Student: The target is a DUF6686 family protein from Catalimonadaceae, with this sequence: MSQQENTILCESENGLVSILNSGIAYKLHFKGIVLILTSQQLHALKNYLEKLNPETWFATPHEELAFIYFTPLCADYLMSRDDLKELHQLLLETTAMVKVHQRLFFKNEKTRIN

The starting minibinder is: MSEEEKRIAELAKQQFEELKANKEKFLRFTPFERKVLRKRIKADIKDVEKFGRPSSLNRLKMIAEALEKILNQ

Predicted structure:
Amino acid sequence: MSQQENTILCESENGLVSILNSGIAYKLHFKGIVLILTSQQLHALKNYLEKLNPETWFATPHEELAFIYFTPLCADYLMSRDDLKELHQLLLETTAMVKVHQRLFFKNEKTRIN
Amino acid sequence: MSEEEKRIAELAKQQFEELKANKEKFLRFTPFERKVLRKRIKADIKDVEKFGRPSSLNRLKMIAEALEKILNQ
């Protein structure tokens, strides 16, 4: 329905996160990538990006693009250093807003959201 | 106002209206549960302060201020 599709949680220059089914899932758009993720997957992806060492994937400081395996997603994506920075910042905001949303708009404060 | 600031204000307004619609749920929290909620929101703000854009931090602060007004009723 339009409520779920228009319920934007966070935006960035090339990214958008929307709330689905009152927080059962979240739709992440980022530069042509579209994923439907749980809050646990969002947190796992954020944590992965925090621990990610660019020297593992980019051969030199000047290399513009790298094909990076995202363990929490079991997928490879072609990313620039700027893409990683933007996505990480979006996920930091998203996970913070997910926590806020879960605390403020949950049906039952102790019940997990399916 | 920049385009980014306009977008952030719109998102904050949307979330503020959702917060007001759920006011009765917060009124059912005990004082201790309200204290815990405040602490966790402040911790989320500190996390964003370390890494986030100033505009994103401002949006979270606006939402936190609205929450404080609701919790202090």
């Amino acid at each position: 329905m339009s409520q779920q599709e228009n319920t934007i949680l966070c935006e960035s220059e090339n990214g958008l996160v929307s709330i689905l089914n009152s927080g059962i899932a979240y739709k992440l758009h980022f530069k042509g990538i579209v994923l439907i993720l749980t809050s646990q997957q969002l947190h796992a992806l954020k944590n992965y990006l925090e621990k990610l060492n660019p020297e593992t994937w980019f051969a030199t400081p000047h290399e513009e693009l790298a094909f990076i395996y995202f363990t929490p997603l079991c997928a490879d994506y072609l990313m620039s250093r700027d893409d990683l920075k933007e996505l990480h910042q979006l996920l930091l905001e998203t996970t913070a807003m997910v926590k806020v949303h879960q605390r403020l708009f949950f049906k039952n404060e102790k019940t997990r959201i399916n | 106002m920049s385009e980014e600031e306009k977008r952030i204000a719109e998102l904050a307004k949307q979330q503020f209206e959702e917060l007001k619609a759920n006011k009765e749920k917060f009124l059912r929290f005990t004082p201790f549960e309200r204290k815990v909620l405040r602490k966790r929101i402040k911790a989320d703000i500190k996390d964003v302060e370390k890494f986030g854009r100033p505009s994103s931090l401002n949006r979270l602060k606006m939402i936190a201020e609205a929450l404080e007004k609701i919790l202090n009723q």

Tutor: Every structure and change in binding described here is predicted, not measured.

Student: What does E18Y do in the binder's first helix?

Tutor: The starting design has no reliable placement on the target, so E18 has no assignable partners. With tyrosine, computed binding stays about the same. The placement remains uncertain, and the starting design stays the current lead.

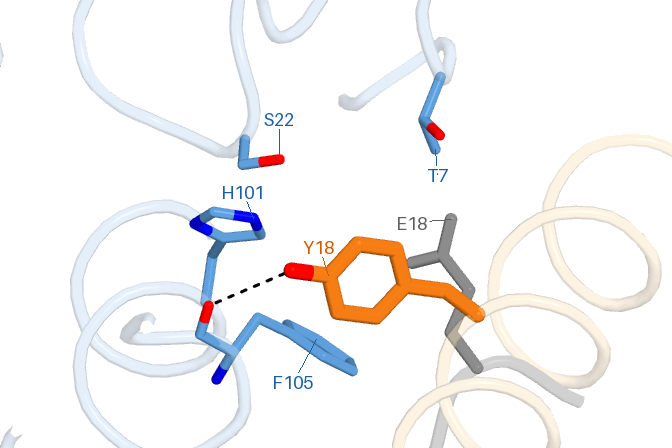
E18Y is shown with the old side chain in gray, the new one in orange, and target residues T7, S22, H101 and F105 in blue. Each close-up shows one of several predicted models, with close polar atoms joined by dashes; the description keeps to bonds found in a majority of the models.

Student: And V48I, in the second helix?

Tutor: V48 likewise has no defined contacts. Predicted binding is essentially unchanged. Isoleucine adds one carbon to a branched side chain, the binder still does not settle into place, and the mutation is left behind.

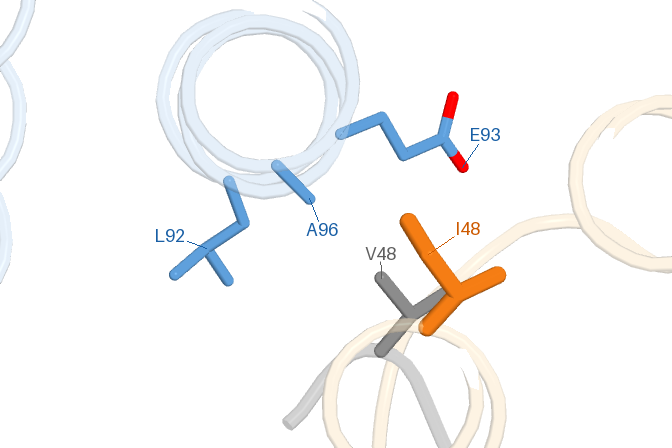
V48I is shown with target residues L92, E93 and A96.

Student: What about L11M, in the first helix?

Tutor: The partners of L11 are unknown at this point. The variant is about an equal predicted binder, so the current lead stands. M11 does rest against target I8 and E11, but a defined contact need not bring a gain.

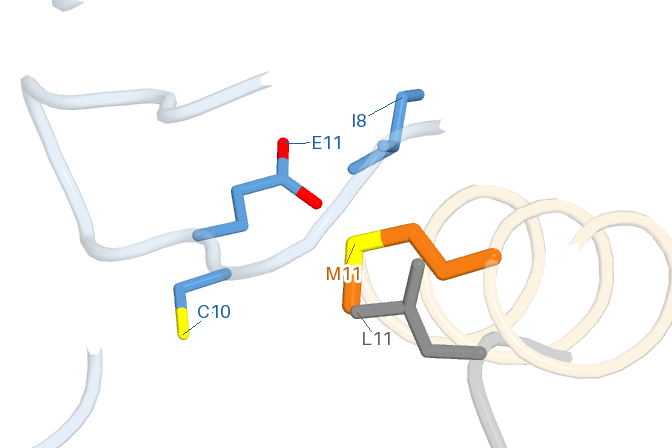
L11M is shown with target residues I8, C10 and E11.

Student: How does D44Y+R59K fare?

Tutor: D44 is in the second helix and R59 in the third, neither with contacts that can be trusted. The pair is predicted to weaken binding and is dropped. The variant has no clear placement either, and the two effects cannot be separated.

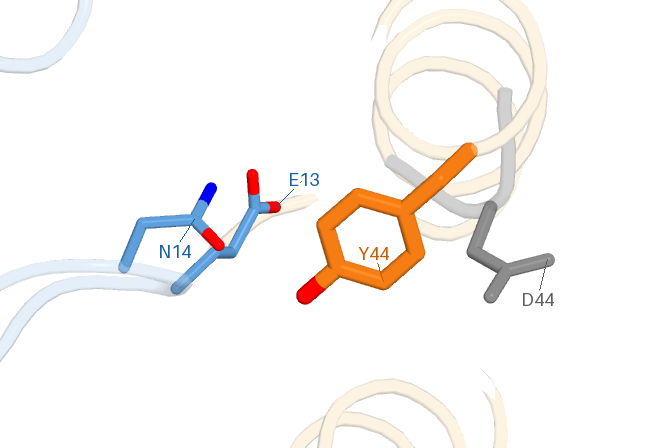
D44Y is shown with target residues E13 and N14, the old binder overlaid on the new pose.

Student: What about D44W alone?

Tutor: This replaces the same unplaced aspartate, and computed binding goes down. Tryptophan finds no dependable partners and is not kept. The lost negative charge or the added bulk may be responsible, though no contacts show which.

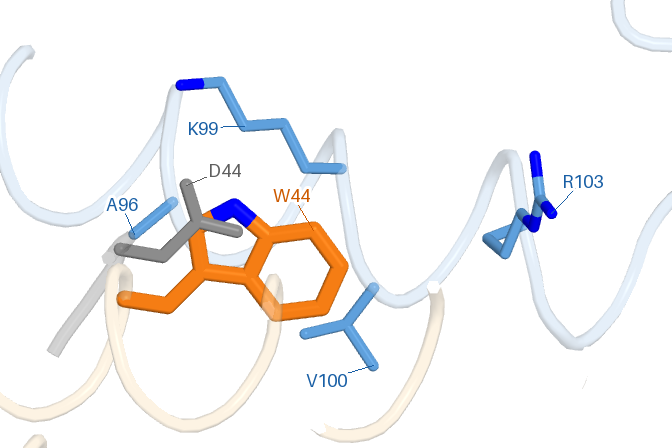
D44W is shown with target residues A96, K99, V100 and R103.

Student: What happens with I41F+F51W?

Tutor: Both positions lie in the second helix, with their contacts unresolved. The variant is a poorer predicted binder and is set aside. Both side chains grow, but with the complex still uncertain, there is no structural explanation.

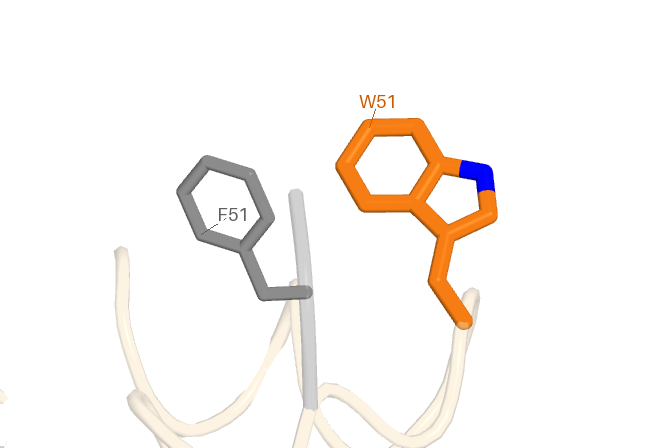
F51W is shown with the old binder overlaid on the new pose and no target residue near enough to draw.

Student: And Q15L+E33Y?

Tutor: Q15, in the first helix, and E33, in the second, have no established partners. Together the mutations lower computed binding, so the starting design remains the current lead. The new side chains cannot be placed reliably, and neither can be singled out as the cause.

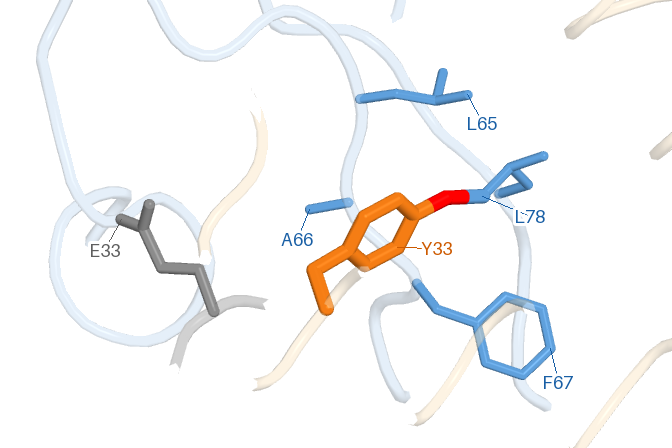
E33Y is shown with target residues L65, A66, F67 and L78, the old binder overlaid on the new pose.

Student: What does V48M do?

Tutor: It changes the second-helix valine again, whose contacts are undefined. This variant is a better predicted binder and becomes the current lead. M48 lies against E93 and M97 on a target helix. Since isoleucine made no difference here, the likely advantage is methionine's longer, flexible chain, which can reach target M97 and the carbon stem of E93.

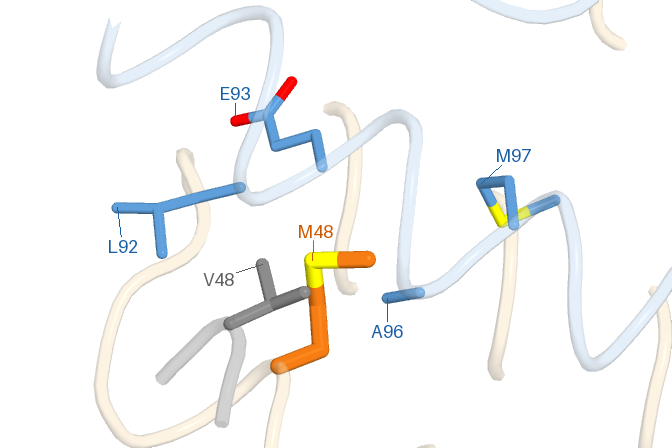
V48M is shown with target residues L92, E93, A96 and M97.

Student: What if Q15I is added to that?

Tutor: In the current lead, Q15 on the first helix only grazes target I8, L9, M97 and F105. The mutation is predicted to strengthen binding greatly, and it is carried forward with V48M.

I15 itself just brushes target F105. Elsewhere, binder N22 gains hydrogen bonds to the backbone of target L104 and F105, plus contact with K107. The binder also loses the R7 salt bridge to target E11, the L11 contact with target I8, and the R59 hydrogen bond to the backbone of target L9. Removing a polar amide from hydrophobic surroundings may let the helix sit more favorably, but the contacts alone do not explain so large a gain. Leucine here came only with E33Y and before V48M, so it offers no clean comparison.

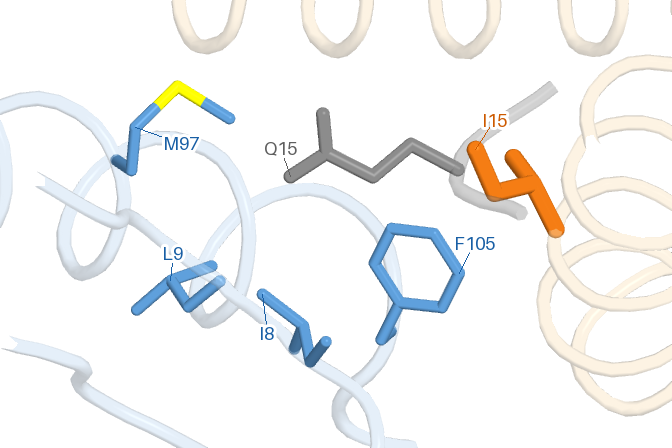
Q15I is shown with target residues I8, L9, M97 and F105.

Student: How about F16I+R40L?

Tutor: F16, in the first helix, makes no consistent contact with the target. R40, in the second, lies against target R103, putting two positive charges close together. Computed binding goes up, and both mutations join the current lead.

L40 keeps the contact with target R103, while I16 has no regular partner. Binder R7 regains its salt bridge to target E11, and L11 meets target I8 and E11, though N22 loses its recently gained contacts. Relief of charge repulsion is a plausible reason, with leucine still able to cover the arginine's carbon chain, but no variant isolates R40L.

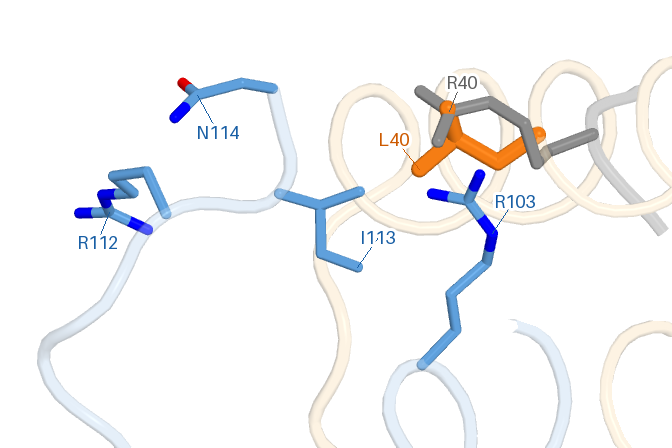
R40L is shown with target residues R103, R112, I113 and N114.

Student: What does F32E change?

Tutor: F32 is in the second helix and has no lasting hold on the target. Predicted binding holds roughly level, and the mutation is not adopted. E32 does not engage the target either, which probably explains why such different chemistry matters so little.

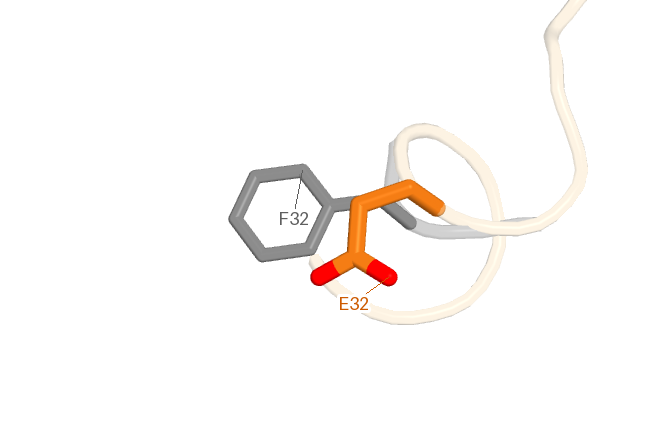
F32E is shown with no target residue near enough to draw.

Student: And L60W, in the third helix?

Tutor: L60 sits against target V100. With tryptophan, the variant is a far poorer predicted binder, so leucine stays. The binder no longer has a reliable placement, suggesting that the large ring cannot fit where leucine meets the target helix.

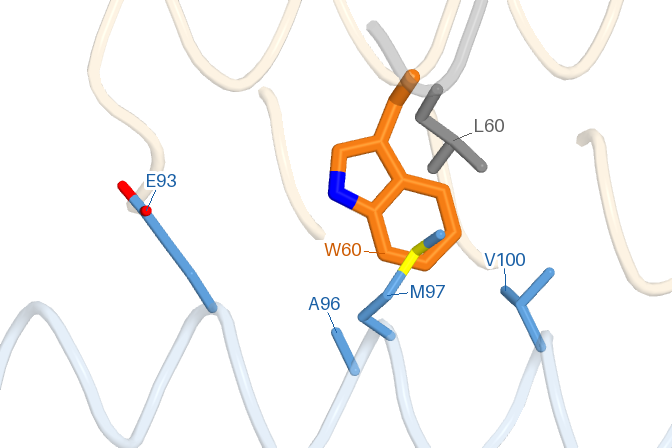
L60W is shown with target residues E93, A96, M97 and V100.

Student: What comes of F51Y+R59K?

Tutor: F51, in the second helix, covers target L92, E93 and A96, and its backbone hydrogen bonds to target Q89. R59, in the third, hydrogen bonds to the backbone of target I8 and L9. The pair is predicted to weaken binding and is discarded.

Y51 loses the contact with target E93 but keeps the others. K59 bonds only to target L9, and binder L60 gains contact with target M97. Lysine may span neighboring backbone groups less well than arginine's broad tip, and tyrosine's hydroxyl may shift the ring. R59K has now appeared in two poorer predicted binders, but never alone, so its share is uncertain.

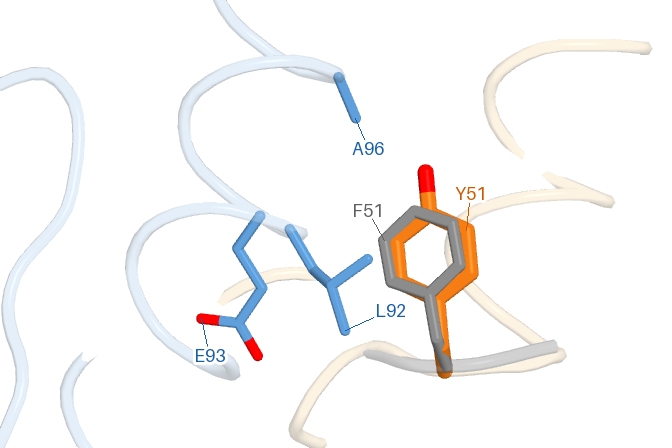
F51Y is shown with target residues L92, E93 and A96.

Student: What about M62L?

Tutor: M62, in the third helix, has no persistent target partner. Computed binding hardly moves, and the current lead is retained. L62 also stays out of the interface. Binder L60 picks up contact with target M97, to no evident benefit.

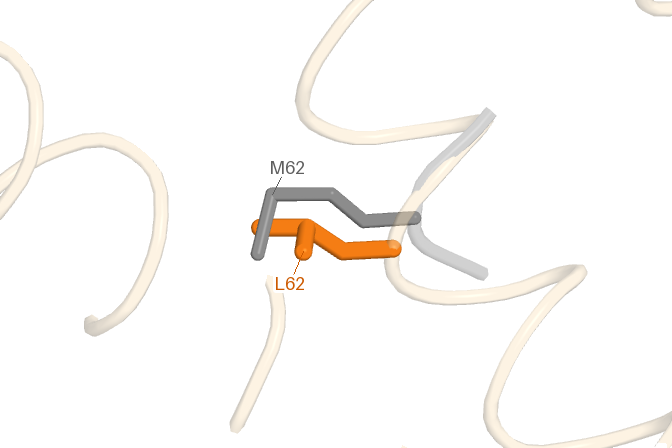
M62L is shown with no target residue within drawing range.

Student: And K20N+A43G?

Tutor: Neither K20, in the first helix, nor A43, in the second, touches the target consistently. The variant is a comparable predicted binder and is not taken forward. The new residues also lack regular partners. Contacts of binder N22 with target F105 and binder F51 with target E93 disappear, so losing the latter need not be costly in itself.

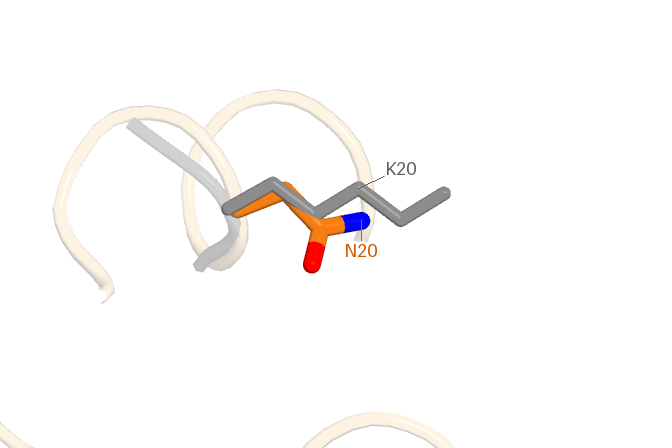
K20N is shown with no target residue close enough to include.

Student: What does L37E+D44E do?

Tutor: Both are in the second helix. L37 lightly touches target R103 and L104, while D44 rests against target V100 and R103 and forms a salt bridge with R103. Computed binding falls sharply, and the pair is rejected.

E37 takes over the salt bridge to target R103, and E44 lies against target K99 and V100 without forming one. Binder D47 loses its salt bridge to target K99 and N22 its contact with target F105, although E18 gains a hydrogen bond to target T7. The longer acid at 44 may upset the charge pairing, and a charge beside hydrophobic target L104 may be costly. Either mutation, or both, could be responsible.

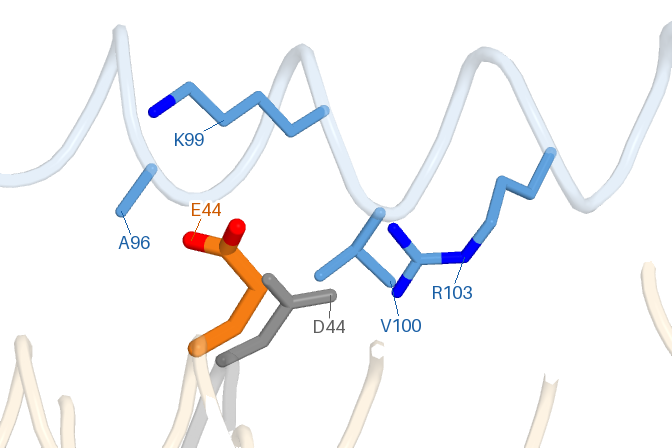
D44E is shown with target residues A96, K99, V100 and R103.

Student: Which design is best overall?

Tutor: The one carrying Q15I+F16I+R40L+V48M. It is a far better predicted binder than the start and has a confidently modelled interface. Its sequence is: MSEEEKRIAELAKQIIEELKANKEKFLRFTPFERKVLRKLIKADIKDMEKFGRPSSLNRLKMIAEALEKILNQ

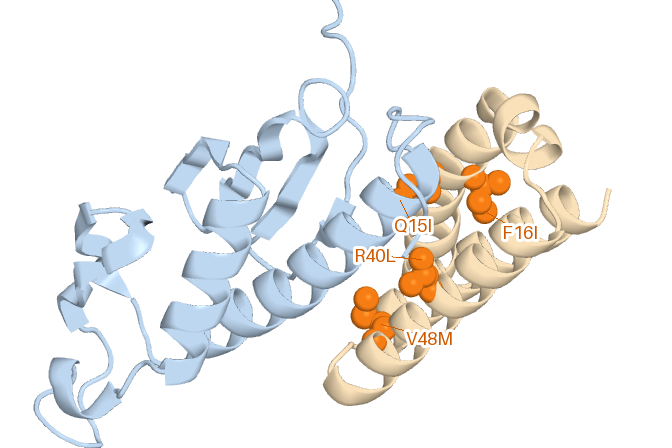
The final complex is shown with the target in pale blue, the binder in pale orange, and side chains that differ from the start as orange spheres.

Student: So what does this target want from a binder?

Tutor: The predictions favor hydrophobic side chains fitted along the target's helical stretch from L92 to F105. Binder F51 covers target L92 and A96, a long, flexible M48 reaches target E93 and M97, and a moderately sized L60 meets target V100. Binder I15, L19, F26 and L67 gather around target L104 and F105.

Around that core, they favor complementary polar groups: acidic binder D44 and D47 opposite target R103 and K99, basic binder R7 and R53 opposite target E11 and E93, and binder R59 bonding to the backbone of target I8 and L9. A neutral residue at binder position 40 seems preferable beside target R103, though that rests on a paired change.

On the binder, the predictions argue against tryptophan at 60 or 44, and against the combinations L37E+D44E and F51Y+R59K. The mutations tried at 20, 32, 43 and 62, which lack consistent target contacts, do little for computed binding.